The starting design was a 79-residue minibinder that lay with its first and third helices against a helical surface of its target, a metal-sensitive transcriptional regulator from a Phycisphaerales bacterium.

Starting design: SRAEFFLDKTLELFRLLAALASGEASAEEVAARLSGLDEVYREAKAVLRSGKGTRSERSRARHVVYGYEEVREALREAQ

Target: MQSSTDQQKRTYLDDGQARSIVNALSRIEGHVGSVKRMVDERRCADELLTQIAAIKAALNRVTVKLVEGELRLCLTQCGAEDADERFAAAMRALSSMLKRS

Structure prediction before any mutation:
Amino acid sequence: MQSSTDQQKRTYLDDGQARSIVNALSRIEGHVGSVKRMVDERRCADELLTQIAAIKAALNRVTVKLVEGELRLCLTQCGAEDADERFAAAMRALSSMLKRS
Amino acid sequence: SRAEFFLDKTLELFRLLAALASGEASAEEVAARLSGLDEVYREAKAVLRSGKGTRSERSRARHVVYGYEEVREALREAQ
């Protein structure tokens, strides 16, 4: 009897990519902590909103890294029609972000 | 291989659009980098028009063309 599920979990991210994402999330966690302290100090709203925008930008960067990993896997392993659809969807999602900013 | 080359360029185009969308790169910076991909764009279109190449090469050429055009359109909208 072997454990087969956990041995195959690293298909869309290699160890270096996963470490990069975890490190980015750790920095975001620290940044959120700082904003909590700013609220406790009653810092002005524009300062808080500036920091929140920076946190959102950092989270977007993590999202991009995750989507890139999934895209790389699909573009190498999916059938052509699935790959076309996945790439188009990813690019459209990014374009939508531009229009909402 | 050409298929791998096009894959790498496809991911570069994805990252360019992401940088523009996030504000990490200015429209001017993205335009300069997109311009550096003009030859790749023309090569990918030539592959598609020829009908030659492997299925993988043609598929990835389509992604290069689509990605380049999406970034170009996003740049137009950013101005």

On the binder's first helix, F14 sat among target V64, V67, E68, L71, A90, M91 and L94, while R15 formed a salt bridge with target E68. On the third helix, R62 and H63 met target D84, and Y66 rested on target F87, A88 and M91. All structures and outcomes here were computed, so experiments might show something different.

The predicted verdict on the first substitution, L7R, was unfavorable. On the first helix, leucine had rested against target L75. Arginine kept that contact and reached target T76, but brought its positive charge near target R72, a possible source of repulsion. The starting design remained the baseline.

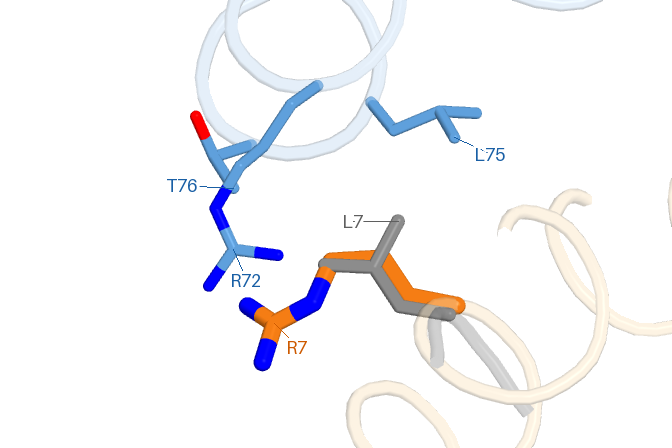
L7R beside target R72, L75 and T76, with the old side chain gray, the new one orange and target residues blue. Here and below, any dashes link polar atoms that lie close in one sampled model; the text goes by what most predictions agree on, which may be fewer bonds.

Incorporating A74V left predicted affinity about the same, and it was not kept. This third-helix alanine only grazed target L98, and valine merely brushed target S95 and L98, probably too lightly to matter.

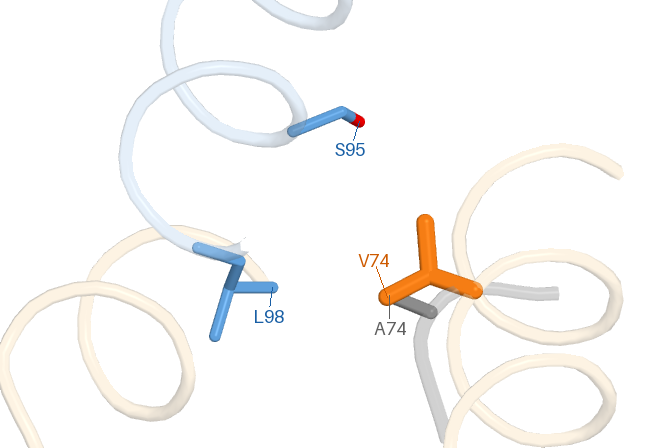
A74V near target S95 and L98.

H63F in the binder was expected to lower affinity sharply. Histidine had lain against target A83, D84 and F87 and hydrogen-bonded to the aspartate. Phenylalanine cannot make that bond, which may explain the loss, although the variant gave no reliable bound structure to inspect.

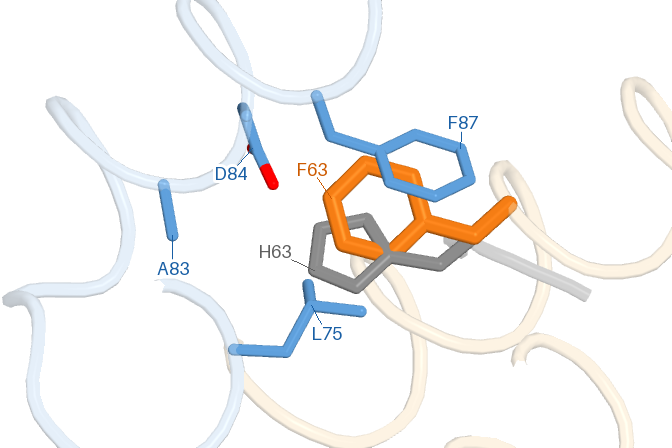
H63F with target L75, A83, D84 and F87.

Carrying R15K, the binder was predicted to attach less firmly. Lysine preserved the charge but lost arginine's packing and salt bridge with target E68, while staying near the positive target R72. Binder A18 also lost contact with target V64. Charge alone was apparently not enough here.

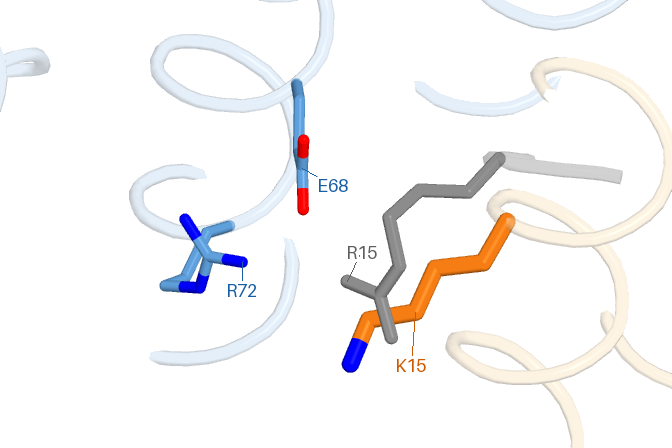
R15K with target E68 and R72.

When the binder was modified through T10A, its computed affinity rose, and this variant became the baseline. Both side chains packed against target F87 from the first helix, so the contacts did not explain the gain. Alanine's stronger preference for helices was one possible cause.

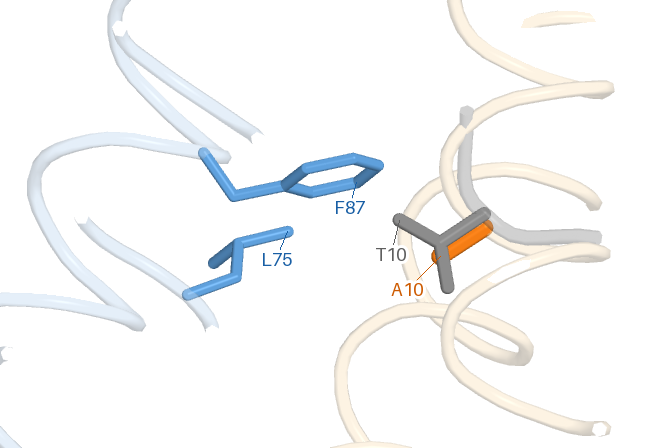
T10A near target L75 and F87.

The variant combining F14H, E24I and R62K was predicted to bind far less tightly than the baseline. Histidine at 14 lost target V64 and E68, isoleucine in the loop gave up a salt bridge to target R61, and lysine kept the bridge to target D84. A polar ring in a largely hydrophobic pocket was a plausible cause, though its effect was not isolated.

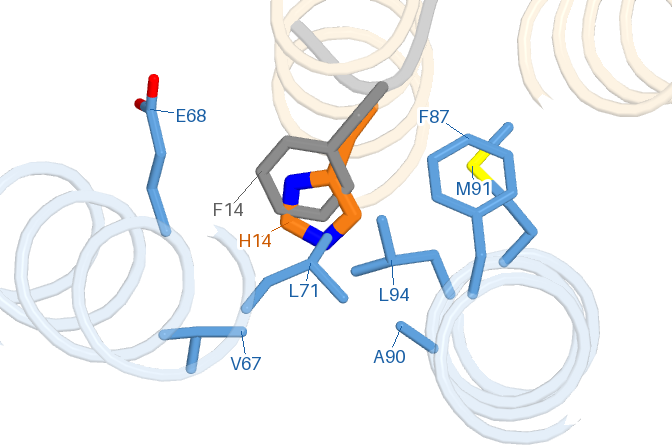
F14H among target V67, L71, A90, M91 and L94.

L7R was tried again, now alongside A10, and the computed verdict was neutral. Arginine lay on target L75 as leucine had, this time without crowding target R72. Binder L11 gained contact with target L75, but binder D8 lost a salt bridge to target R72. The baseline stood.

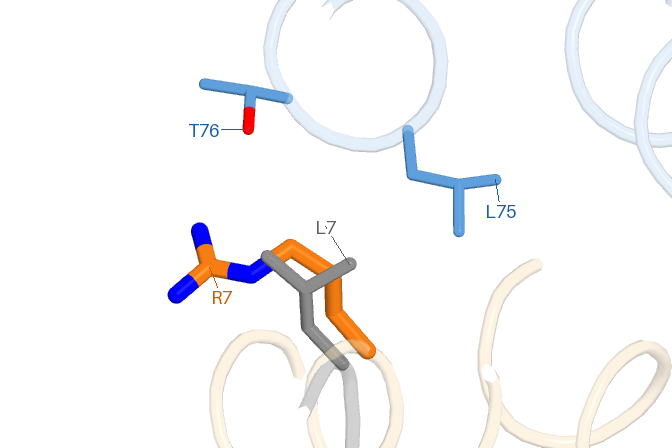
L7R with target L75 and T76.

Introducing L17Y reduced predicted affinity. The first-helix leucine had packed against target M91 and L94, and tyrosine traded the latter for packing and a hydrogen bond with target S95. Binder F14, A18 and L20 each lost a hydrophobic contact too, suggesting that the ring unsettled its neighbors in this background.

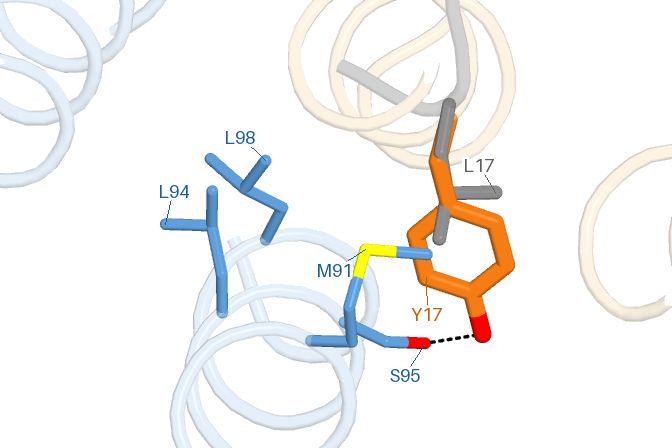
L17Y with target M91, L94, S95 and L98.

Together, R60Y and H63V were expected to weaken binding greatly. Tyrosine at 60, on the third helix, kept arginine's hydrogen bond to the backbone of target L75 but shifted its packing to target A80 and A83. Valine still touched target D84 but could not hydrogen-bond to it. That echoed H63F, though either substitution could have contributed.

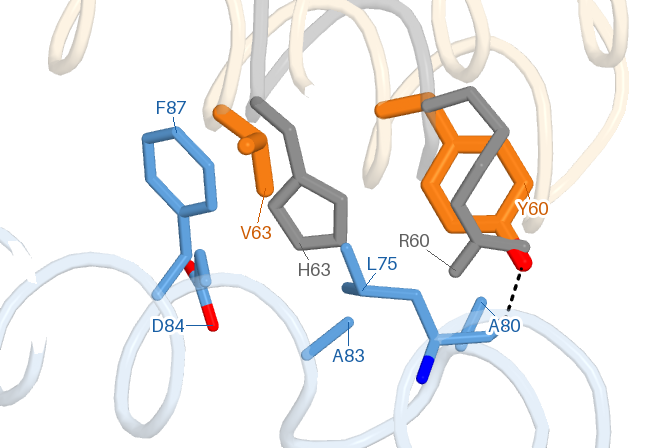
H63V and R60Y with target L75, A80, A83, D84 and F87.

With L20R, the binder was modelled to hold on about as firmly, and the baseline stayed. Arginine leaned on target L98 from the first helix, its long carbon stem presumably standing in for leucine. A new salt bridge between binder E77 and target K99 brought no evident benefit.

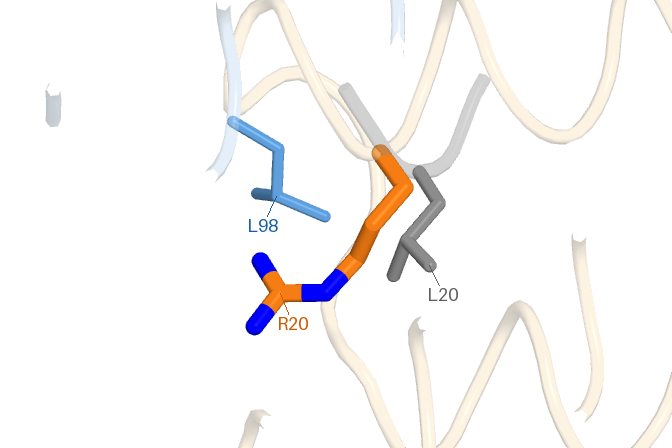
L20R beside target L98.

Once L7E, A10I and F14I were introduced together, predicted affinity fell steeply. The original residues had covered target L75, F87 and the pocket around L71, respectively. The variant could not be placed on the target with confidence, so the loss could not be traced to one substitution.

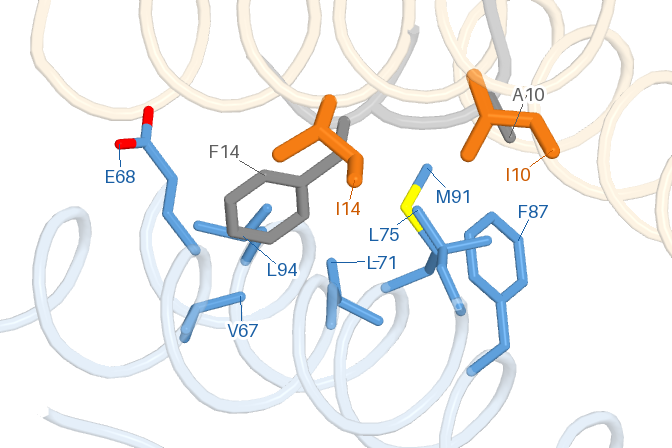
F14I and A10I with target V67, L71, F87, M91 and L94.

The G67A variant bound less tightly than the baseline in the prediction. This third-helix glycine had scarcely reached target F87 and M91, whereas alanine pressed on both, and binder D8 lost its bridge to target R72. Perhaps the helices approached too closely here to welcome even a methyl group.

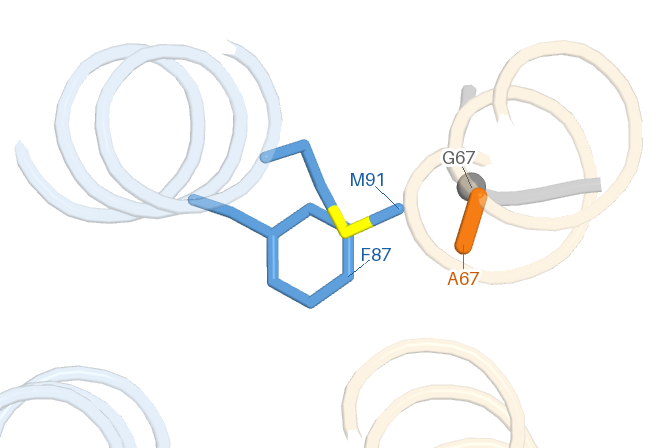
G67A with target F87 and M91.

For L17F with V71W, the predicted verdict was strongly unfavorable. Phenylalanine retained target M91 and L94 and added S95, while binder E70 lost its hydrogen bond to that serine. On the third helix, valine had skimmed target M91, but tryptophan found no stable partner on the target. The added bulk may have disturbed the binder's own packing.

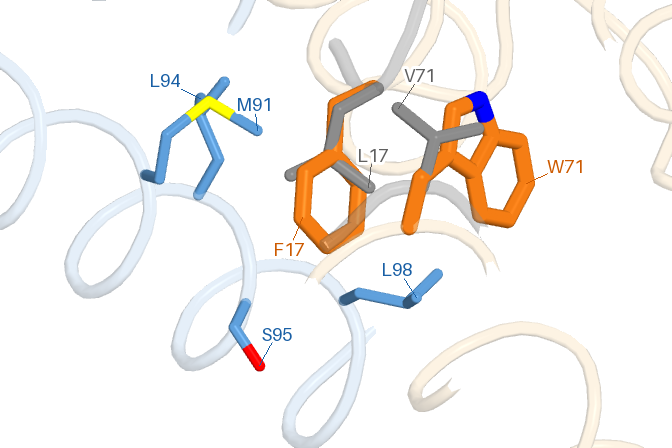
L17F and V71W near target M91, L94, S95 and L98.

Incorporating L7R, L17Y and R60H boosted predicted affinity, and all three entered the baseline. Arginine added target T76 to its contact with L75, and tyrosine now reached target S95 without surrendering L94. Histidine preserved the packing and backbone hydrogen bond at target L75. Neither L7R nor L17Y had helped alone, but R60H was never tried alone, so the gain could be credited only to the combination.

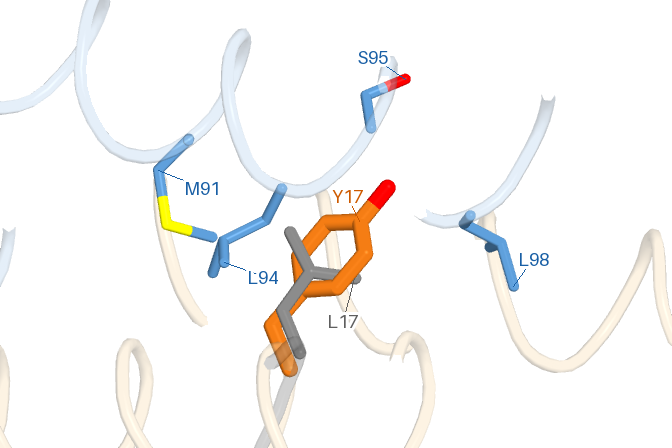
L17Y alongside target M91, L94, S95 and L98.

R7A, H63Q and E73Q in the binder were expected to lower affinity. Alanine lost target T76 and hardly reached L75. Glutamine at 63 kept the hydrogen bond to target D84 but packed only against target F87, while position 73 had no lasting target contact before or after. Thinner packing at 7 or 63 seemed the likeliest cost.

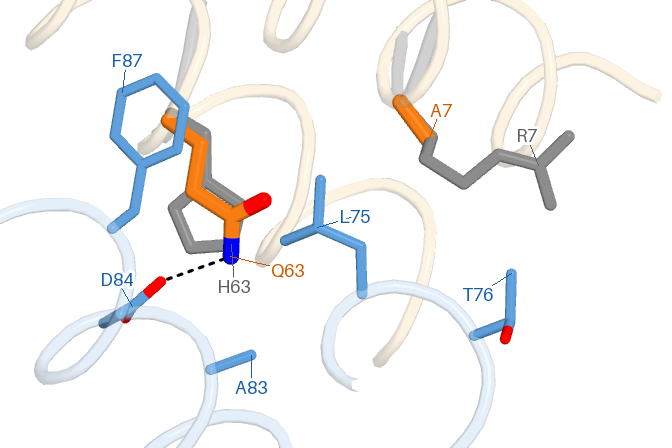
H63Q and R7A with target L75, T76, A83, D84 and F87.

Carrying Y17K and A18G, the binder was predicted to attach more firmly, and both substitutions were kept. Lysine lay along target M91 and L94, as tyrosine had, and added hydrogen bonds to target S95 and the M91 backbone. Glycine largely withdrew from target V64 and L94, yet binder A21 gained target L94, and binder S22 gained target N60 and R61. The pair may have let this end of the first helix settle closer.

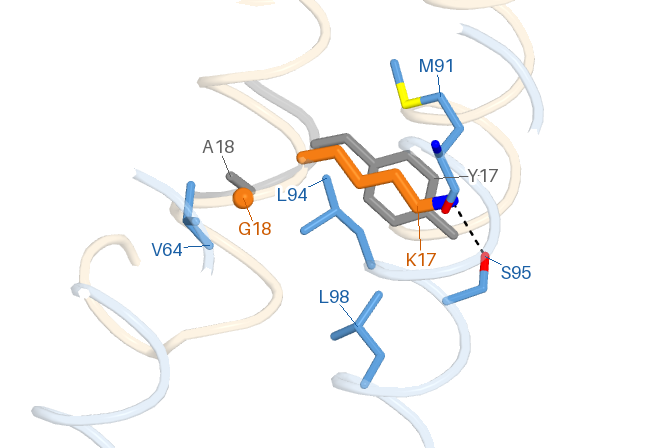
Y17K and A18G with target V64, M91, L94 and S95.

When the binder was altered through K17L, L20F and H63F, its computed affinity dropped sharply. Leucine lost lysine's hydrogen bonds, and phenylalanine at 63 lost the one to target D84. Fuller packing of F20 on target L98 and of F63 on target L75 apparently could not compensate.

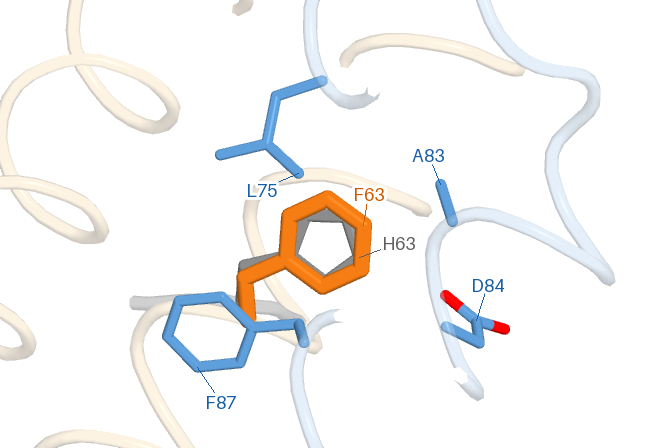
H63F beside target L75, A83, D84 and F87.

The variant with R15L and R62D was modelled to bind much less tightly than the baseline. Leucine still touched target E68 but could not form the salt bridge, and aspartate lost the bridge to target D84 without finding another contact. Removing positive partners from both acidic residues probably accounted for the decline.

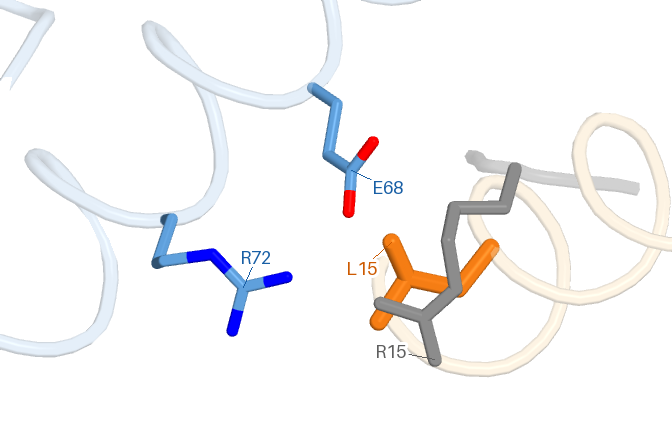
R15L with target E68 and R72.

The computed verdict on F14Y with K17E was strongly detrimental, and no trustworthy bound arrangement emerged. Tyrosine would have brought a hydroxyl into phenylalanine's hydrophobic pocket, and glutamate could not have donated lysine's hydrogen bond to the backbone of target M91. Either explanation remained conjecture.

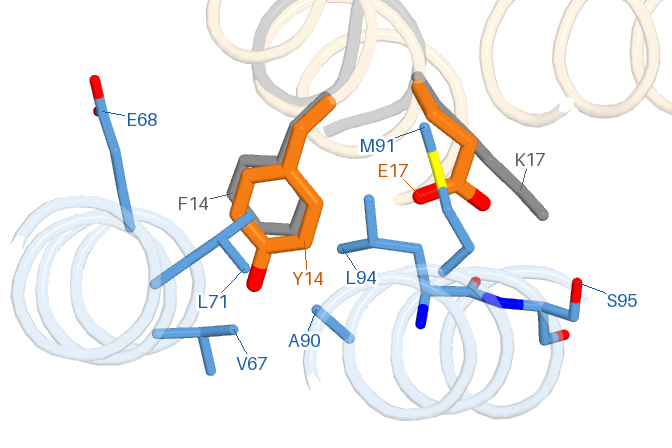
F14Y and K17E laid onto the earlier design's pose, with target V67, L71, M91, L94 and S95.

The best design overall was the baseline reached with Y17K and A18G. It differed from the start by L7R, T10A, L17K, A18G and R60H, and was predicted to bind far better, with a confidently modelled interface.

Final design: SRAEFFRDKALELFRLKGALASGEASAEEVAARLSGLDEVYREAKAVLRSGKGTRSERSHARHVVYGYEEVREALREAQ

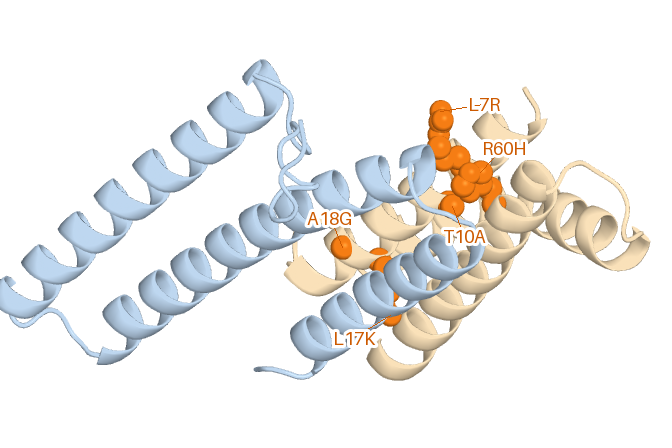
The final complex, with the target pale blue, the binder pale orange and side chains that differ from the start as orange spheres.

The predictions favored a binder that covered the target's hydrophobic surface and supplied polar partners around it. At the center, that meant phenylalanine at binder position 14, supported by L11, A21 and Y66. Every replacement of F14 fared far worse, although each came with other substitutions. Around this core, they favored arginine at 15 for target E68, and a positive residue at 62 with histidine at 63 for target D84.

They also preferred small residues facing target F87, namely alanine at 10 and glycine at 67. Lysine at 17 with glycine at 18 helped as a pair, while arginine at 7 and histidine at 60 earned their places only within a combination. Positions 20 and 74 tolerated the single substitutions tried. The changes to avoid, by these predictions, were removing the partners of target E68 and D84, putting a nonpolar side chain at 63, and adding bulk on the assumption that more contact would mean tighter binding.